Scientist: The binder covers a surface of helices, strands and loops, where aromatic and aliphatic side chains lie among charged ones. The target is a thioesterase domain-containing protein from Alphaproteobacteria: MSNPVDLNAIIAGSPFCRFLNIGVTVDERGVLASLPVRDQLVGNVMLPALHGGAVASFLEIACLLQLAHETGSTAPARAIDISVEYLRPARRENTFARAHIRRLGRRVAVVHAEAWQSDEAKPVCLLQSHLRLPSGFVPGE

The starting design is a 79-residue minibinder: SEEEKKKAEIKALMKELEAENPKMAPMLEEIEKSGVKVTKDQLEGLFPWGSTMVRSGQYKTPEDVKKHGEESVEFLRNQ

The two are predicted to dock like this:
């Protein structure tokens, strides 16, 4: 049995994940990522609402974590194309995300993600990404 | 001095980040122009945040990135 990828080690080694204070757990549905609410993430003080960039970059990370989890590889992947749809304001609350690999090719993975706060059925943000896989990428190694 | 070493390290990191994504240069210029103190961890958080906005097409012009820089300066002053 191959060793599972240590997602917490990935987070601890990433200054950006530490900056966002991103958390991760794994269950039977895959990676569940968390973005704890902090005042520095608030972009619209009148609502209040979290900064759209904080939510979008959180979803990009969720895609990368899910890819690492499913493939067993920590080889660096990078987003080459990202599309973001803001469905609802992300309120000043904790935010959660899941990602879904739609296609895993030799050079590119298509990964979608959604973020929600109090109700998973009412996501606040959707992200669609094409991730460039590194040269020589081999799933499960 | 210790302060001079930290400033040099930050300048070196900014050059590396600008090479990684040149479209983010206006953000880095705003931080340098302001004179606000920034740590490596803070810069390594604020820069990728903006880079995601560029890659997603949400920041379309240098002015959008400059505004991200202005917001970053405000954030840093409140730390």
């Amino acid at each position: 049995m191959s060793n599972p990828v240590d997602l917490n080690a990935i987070i601890a080694g990433s200054p950006f994940c530490r900056f966002l204070n991103i958390g991760v757990t794994v269950d039977e549905r895959g990676v569940l990522a968390s973005l704890p609410v902090r005042d520095q993430l608030v972009g619209n003080v009148m609502l209040p609402a979290l900064h759209g960039g904080a939510v979008a970059s959180f979803l990009e990370i969720a895609c990368l974590l899910q890819l690492a989890h499913e493939t067993g590889s920590t080889a660096p992947a990078r987003a080459i194309d990202i599309s973001v749809e803001y469905l609802r304001p992300a309120r000043r609350e904790n935010t959660f995300a899941r990602a879904h690999i739609r296609r895993l090719g030799r050079r590119v993975a298509v990964v979608h993600a959604e973020a929600w706060q109090s109700d998973e059925a009412k996501p606040v943000c959707l992200l669609q990404s094409h991730l460039r896989l590194p040269s020589g990428f081999v799933p499960g190694e | 001095s210790e302060e001079e070493k930290k400033k040099a390290e930050i300048k070196a990191l900014m050059k590396e980040l600008e090479a990684e994504n040149p479209k983010m240069a206006p953000m880095l210029e705003e931080i340098e122009k302001s004179g606000v103190k920034v740590t490596k961890d803070q810069l390594e958080g604020l820069f990728p945040w903006g880079s995601t906005m560029v890659r997603s097409g949400q920041y379309k012009t240098p002015e959008d990135v400059k505004k991200h820089g202005e917001e970053s300066v405000e954030f840093l002053r409140n730390q």

How do they meet?

Colleague: Mostly through the binder's third helix, with help from the following loop and fourth helix. All structures and binding effects here are computed, not measured.

Scientist: The first candidate is L46M/M53N. Binder Leu46 touches target Phe19, and binder Met53 touches target Gly53. What happens?

Colleague: The modelled interface deteriorates, and no reliable binding position emerges. Polar asparagine may replace methionine poorly, but either substitution could be responsible.

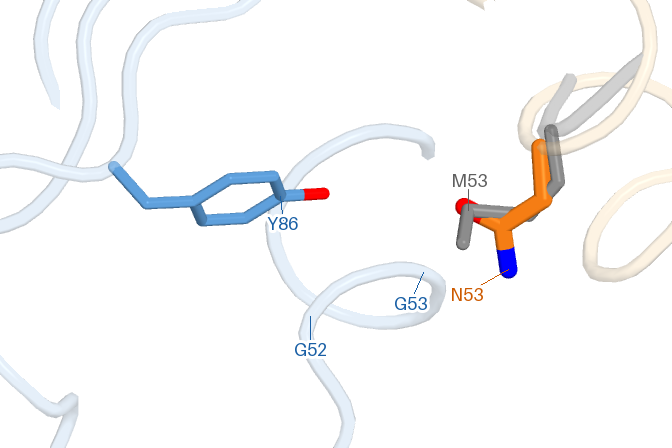
M53N near target Gly52, Gly53 and Tyr86, with the old side chain gray, the new one orange and target residues blue. In every panel, a dashed line is a polar contact in that particular model; the text follows the consensus of the predictions, so the two can differ.

Scientist: What about W49L? Binder Trp49 contacts target Phe16, Phe19, Leu20, Leu41, Gly53 and Ala54, and hydrogen-bonds to His51.

Colleague: It is predicted to bind far better and becomes the current lead. Leucine keeps target Phe16, Phe19 and Ala54. Binder Thr52 gains a hydrogen bond to target Ser57, while binder Gln58 loses one to target Tyr86. Perhaps leucine lets this helix settle differently.

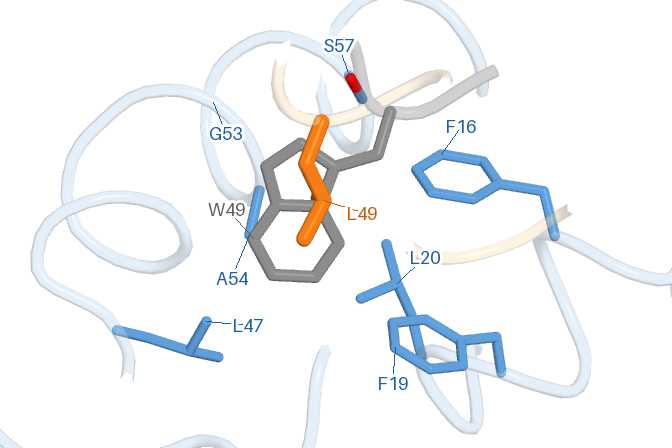
W49L among target Phe16, Phe19 and Ala54.

Scientist: And E71R/F75E, in the fourth helix? Binder Glu71 grazes target Met46, and binder Phe75 rests against target Phe19 and Gly43.

Colleague: That falls far behind in the prediction, with no dependable placement. A carboxylate may suit Phe19's greasy ring badly, though the accompanying charge reversal could also matter.

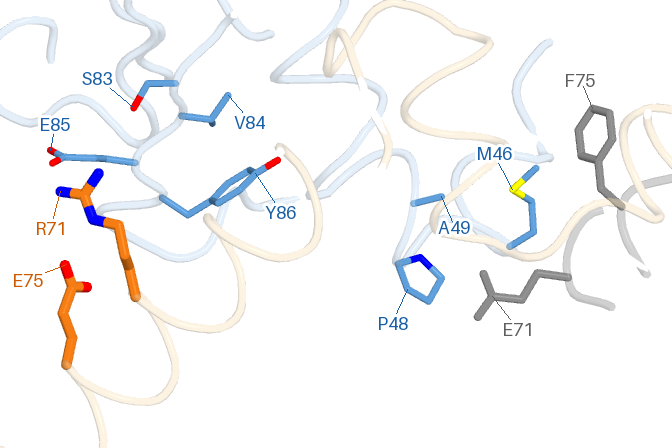
E71R/F75E overlaid on the earlier design's pose, near target Met46, Pro48 and Tyr86.

Scientist: Take M53A/R55A. Binder Met53 covers target Gly52 and Gly53, and binder Arg55 forms a salt bridge with target Glu60.

Colleague: It is far inferior by the score. Binder Ala53 only brushes target Gly53, and binder Ala55 touches target Ile82 without any bridge. Binder Gln58 picks up contacts with both glycines, apparently too little to offset shortening two long side chains.

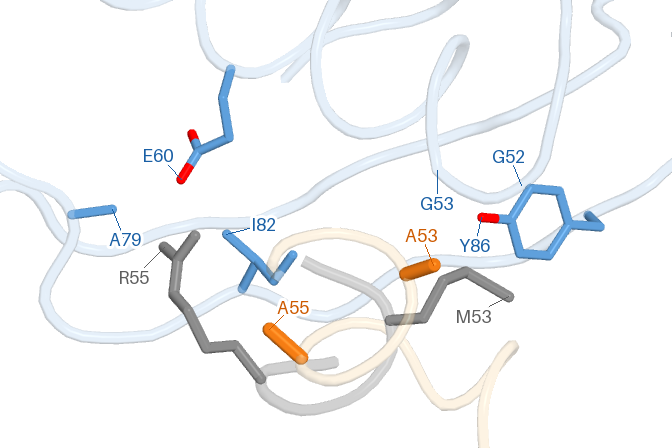
M53A/R55A near target Gly53, Glu60 and Ile82.

Scientist: What does P48F do? Binder Pro48 lies against target Phe16.

Colleague: The modelled interface improves, making this the current lead. Phenylalanine keeps Phe16 and extends to target Ser57, Glu60 and Ile61, plausibly filling space that proline leaves open. Binder Leu49 gives up Phe16, while binder Asp41 and Gln42 gain contacts along the target's Pro15-to-Phe19 helix.

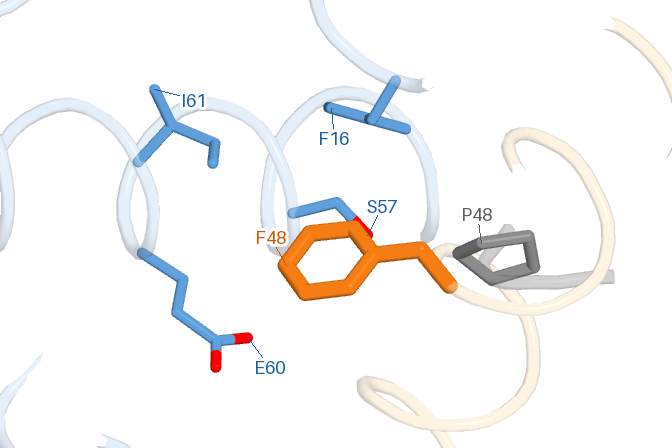
P48F beside target Phe16, Ser57, Glu60 and Ile61.

Scientist: How about G45W/R55H? Binder Gly45 skims target Phe16 and Phe19. Binder Arg55 pairs with target Glu60 and touches Ala79 and Ile82.

Colleague: The prediction is about level, so the current lead stays. Tryptophan contacts target Pro15, Phe16, Phe19 and Leu47. Histidine gives up the salt bridge, but this residue now hydrogen-bonds to the backbone of target Ala79 and Ile82. Binder Gln42 and Leu46 lose target Phe19, so gains and losses may cancel.

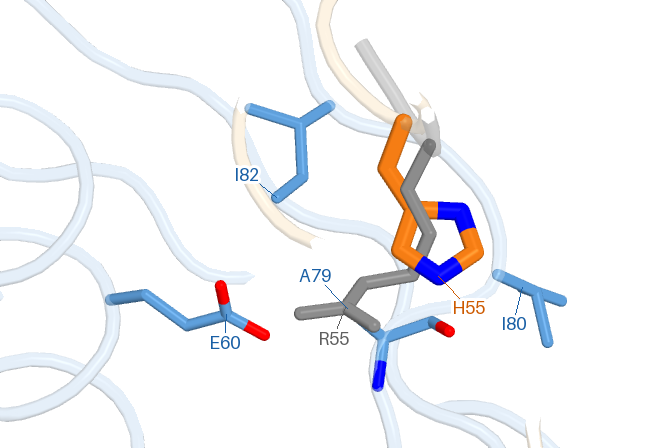
R55H near target Glu60, Ala79 and Ile82.

Scientist: And F75I, where the binder's ring now touches target Phe19 and Val45?

Colleague: It is essentially tied by the score and isn't kept. Isoleucine holds Val45 and trades Phe19 for target Leu50, suggesting that another hydrophobic side chain can serve here.

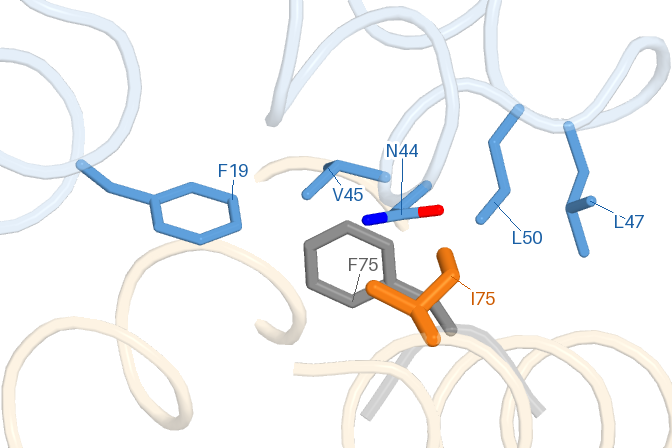
F75I near target Phe19, Val45 and Leu50.

Scientist: What if R55Y replaces the arginine that meets target Glu60, Ala79 and Ile82?

Colleague: That makes a much poorer predicted binder. Tyrosine retains only Ile82, and binder Thr52 also loses its hydrogen bond to Glu60. The acid probably suffers from losing both partners, with no backbone bonds to compensate.

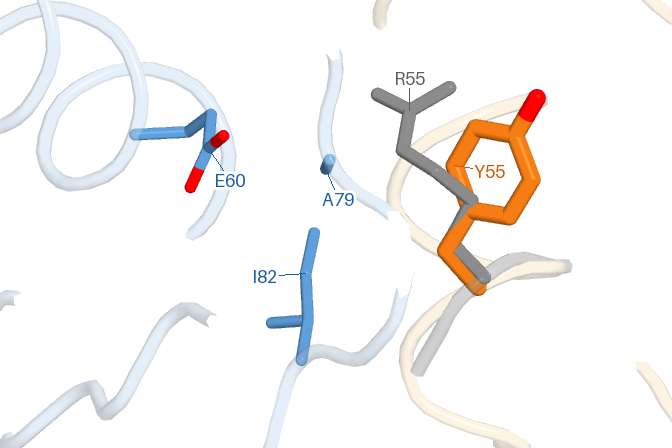
R55Y beside target Glu60, Ala79 and Ile82.

Scientist: Consider Q42D/F48K. Binder Gln42 touches target Phe19, and binder Phe48 spans target Phe16, Ser57, Glu60 and Ile61.

Colleague: It comes out behind in the prediction. Aspartate scarcely reaches Phe19, and lysine keeps only Phe16, forming no salt bridge with Glu60. Reduced coverage at either position could explain it.

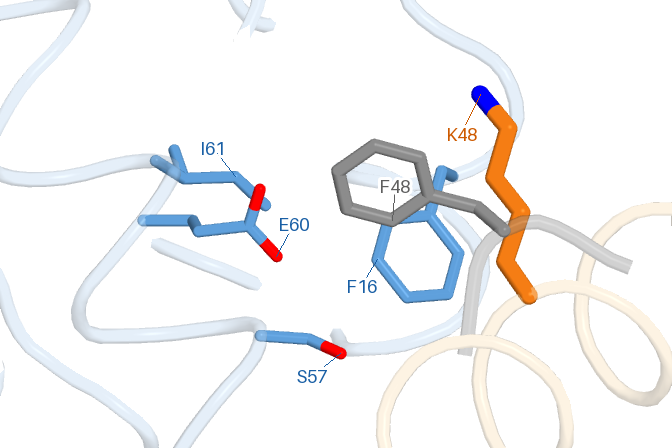
F48K near target Phe16, Glu60 and Ile61.

Scientist: What about L46Y/R55L? Binder Leu46 leans on target Phe19, and binder Arg55 has its Glu60 bridge and neighboring strand contacts.

Colleague: The modelled interface deteriorates sharply. Tyrosine still touches Phe19, but binder Gln42 and Phe75 no longer do. Leucine meets target Ala79, Ile80 and Ile82 yet offers Glu60 no charge. Crowding and the missing bridge are both plausible causes.

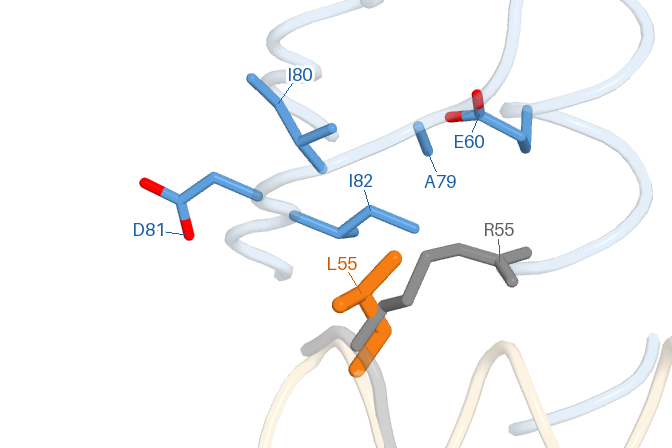
R55L near target Glu60, Ala79, Ile80 and Ile82.

Scientist: And Q42V alone, at the glutamine touching target Phe19?

Colleague: It is predicted to bind much worse. Valine still touches Phe19, though binder Asp41 loses its close packing with target Arg18. That hardly explains so large a drop; valine's short, branched shape may sit poorly in the helix.

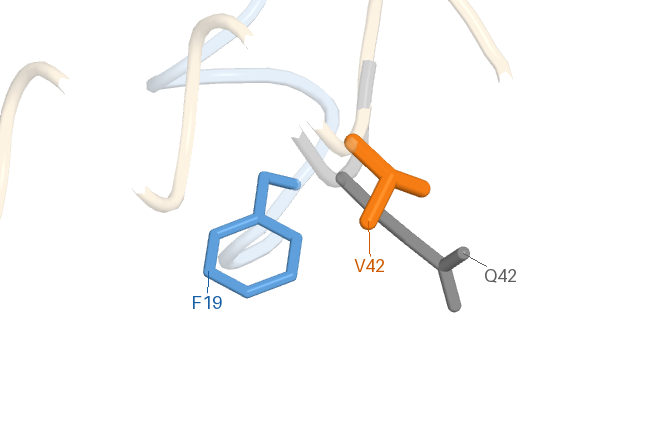
Q42V beside target Phe19.

Scientist: How does R55K/S56K fare? Binder Arg55 bridges to target Glu60, and both it and binder Ser56 touch target Ile82.

Colleague: It lands far behind in the prediction, without a trustworthy binding arrangement. Lysine preserves the positive charge at 55, so I suspect the added bulk at 56, but this pair can't separate them.

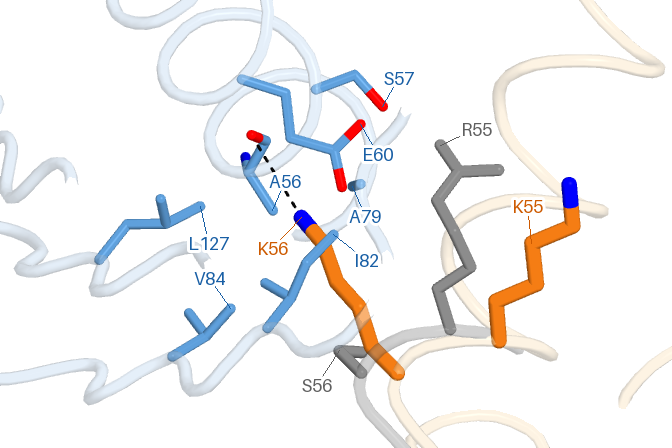
R55K/S56K near target Glu60, Ile82 and Val84.

Scientist: Then what about S56K by itself, replacing the serine against target Ile82?

Colleague: Again it is far inferior by the score, and its placement is uncertain. This substitution alone is enough, probably because a long, charged side chain fits badly against the hydrophobic strand. The effect of R55K remains unknown.

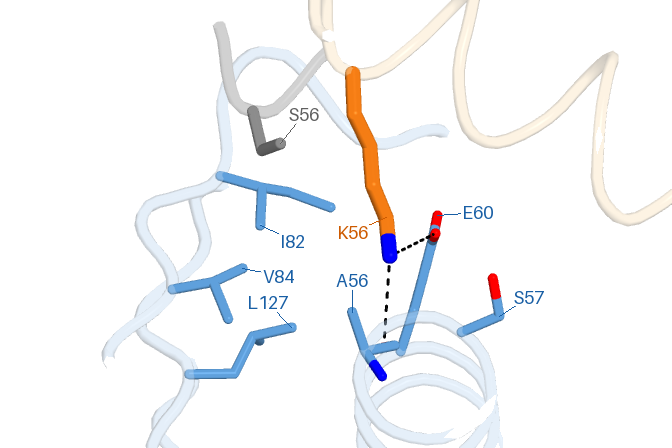
S56K near target Ala56, Ile82 and Val84.

Scientist: Now Q42E/L49W. Binder Gln42 contacts target Phe19, and binder Leu49 now sits against target Gly53 and Ala54.

Colleague: This is a better predicted binder and becomes the current lead. Glutamate keeps Phe19. Tryptophan adds target Leu41 and His51, although binder Thr52 loses its hydrogen bond to target Ser57. Unlike in the starting design, the tryptophan doesn't touch Phe16 or Phe19, so it may fit differently beside binder Phe48. Neither substitution can take the credit alone.

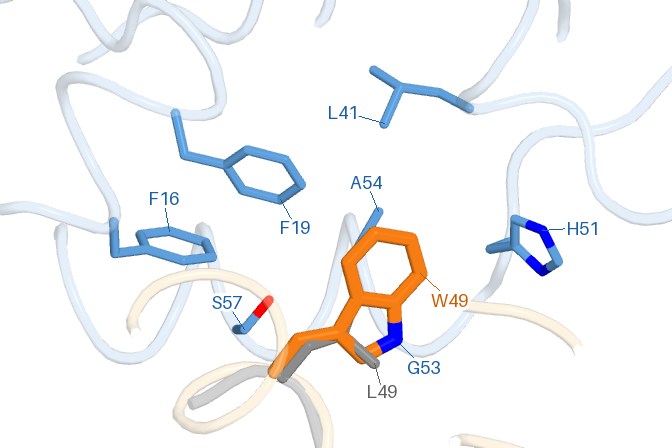
L49W among target Leu41, His51, Gly53 and Ala54.

Scientist: And W49K/F75R? Binder Trp49 lies against target Leu41, His51, Gly53 and Ala54, and binder Phe75 against target Phe19 and Gln40.

Colleague: Predicted binding is far worse, with no convincing docked position. Both substitutions put charge where rings covered largely nonpolar surface, which is probably costly, though their shares are unclear.

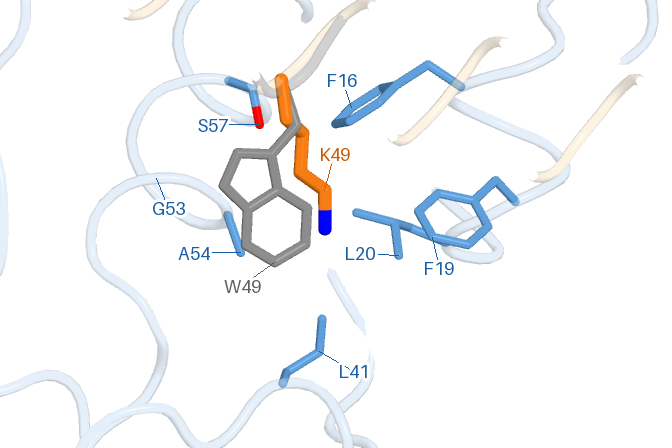
W49K overlaid on the earlier design's pose, near target Phe19, Leu41 and Ala54.

Scientist: What does M53Y do to the methionine's contact with target Gly53?

Colleague: The modelled interface deteriorates greatly. Yet tyrosine touches target Gly52 and Gly53, and hydrogen-bonds to Tyr86 and the Gly53 backbone. Those contacts don't explain the outcome; a rigid ring may be harder to accommodate than flexible methionine.

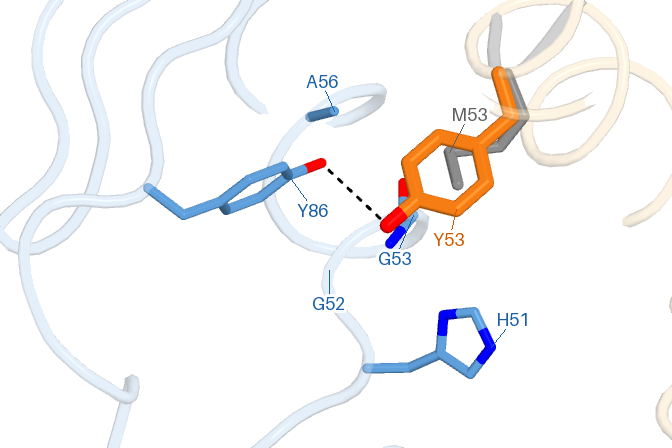
M53Y near target Gly52, Gly53 and Tyr86.

Scientist: How about E71D? Binder Glu71 has only a glancing contact with target His51.

Colleague: The prediction hardly moves, and the current lead stands. Aspartate has no persistent target contact, so shortening this peripheral acid seems to cost little.

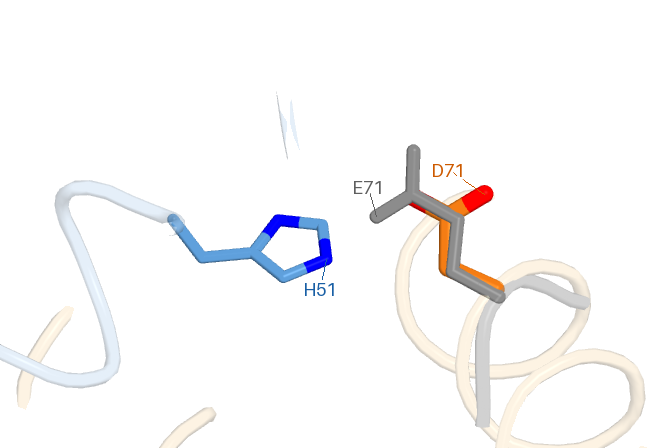
E71D near target His51.

Scientist: And F48L, replacing the ring that reaches target Phe16, Ser57, Glu60 and Ile61?

Colleague: It comes out far behind in the prediction. Leucine touches only Phe16, as proline and lysine do. Being hydrophobic is apparently not enough without the ring's reach.

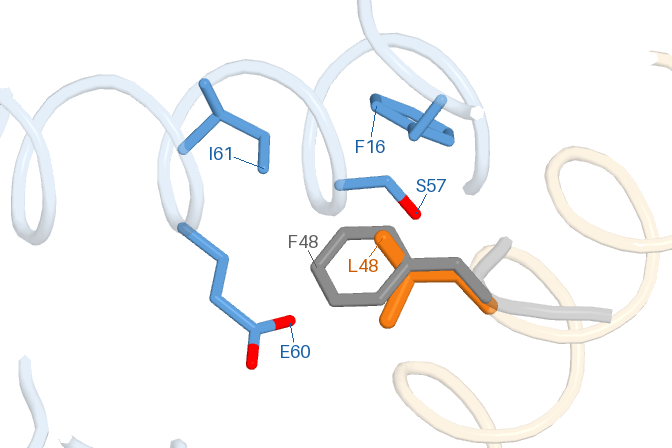
F48L beside target Phe16, Ser57, Glu60 and Ile61.

Scientist: Which design is best overall?

Colleague: The Q42E/L49W candidate: SEEEKKKAEIKALMKELEAENPKMAPMLEEIEKSGVKVTKDELEGLFFWGSTMVRSGQYKTPEDVKKHGEESVEFLRNQ

It is predicted to bind far better than the starting design, and its modelled interface is confident. Because position 49 returns to tryptophan, the net change is just Q42E/P48F.

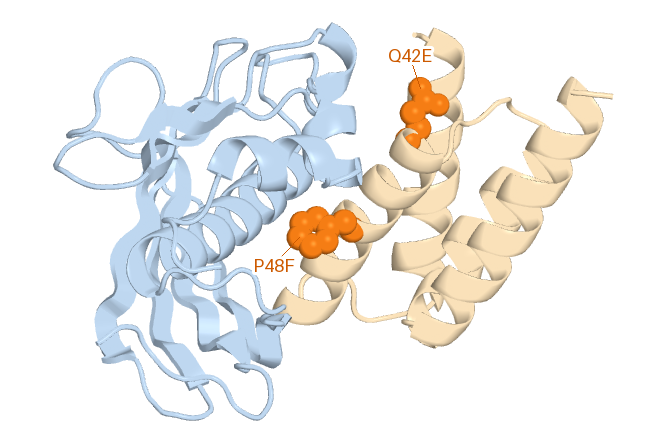
The final complex, with the target pale blue, the binder pale orange and side chains differing from the start as orange spheres.

Scientist: So what does this target want from a binder?

Colleague: The predictions favor a hydrophobic center on the third helix. Binder Phe48 reaches from target Phe16 to Ile61, and flexible Met53 covers target Gly53. Position 49 takes leucine or tryptophan, apparently depending on its neighbors. Around target Phe19, they favor binder Leu46, glutamate or glutamine at 42, and a nonpolar residue at 75.

Polar contacts frame that center. Binder Asp41 pairs with target Arg18, binder Thr52 and Arg55 engage target Glu60, and binder Gln58 and Gln79 hydrogen-bond to target Tyr86 and Arg38, respectively. Of these, only 55 is varied, and its replacement holds level only as histidine alongside G45W. Position 56 seems best kept small.

The predictions disfavor valine at 42, leucine at 48, tyrosine at 53 or 55, and lysine at 56. On the weaker evidence of paired substitutions, they also argue against charges at 48, 49 and 75.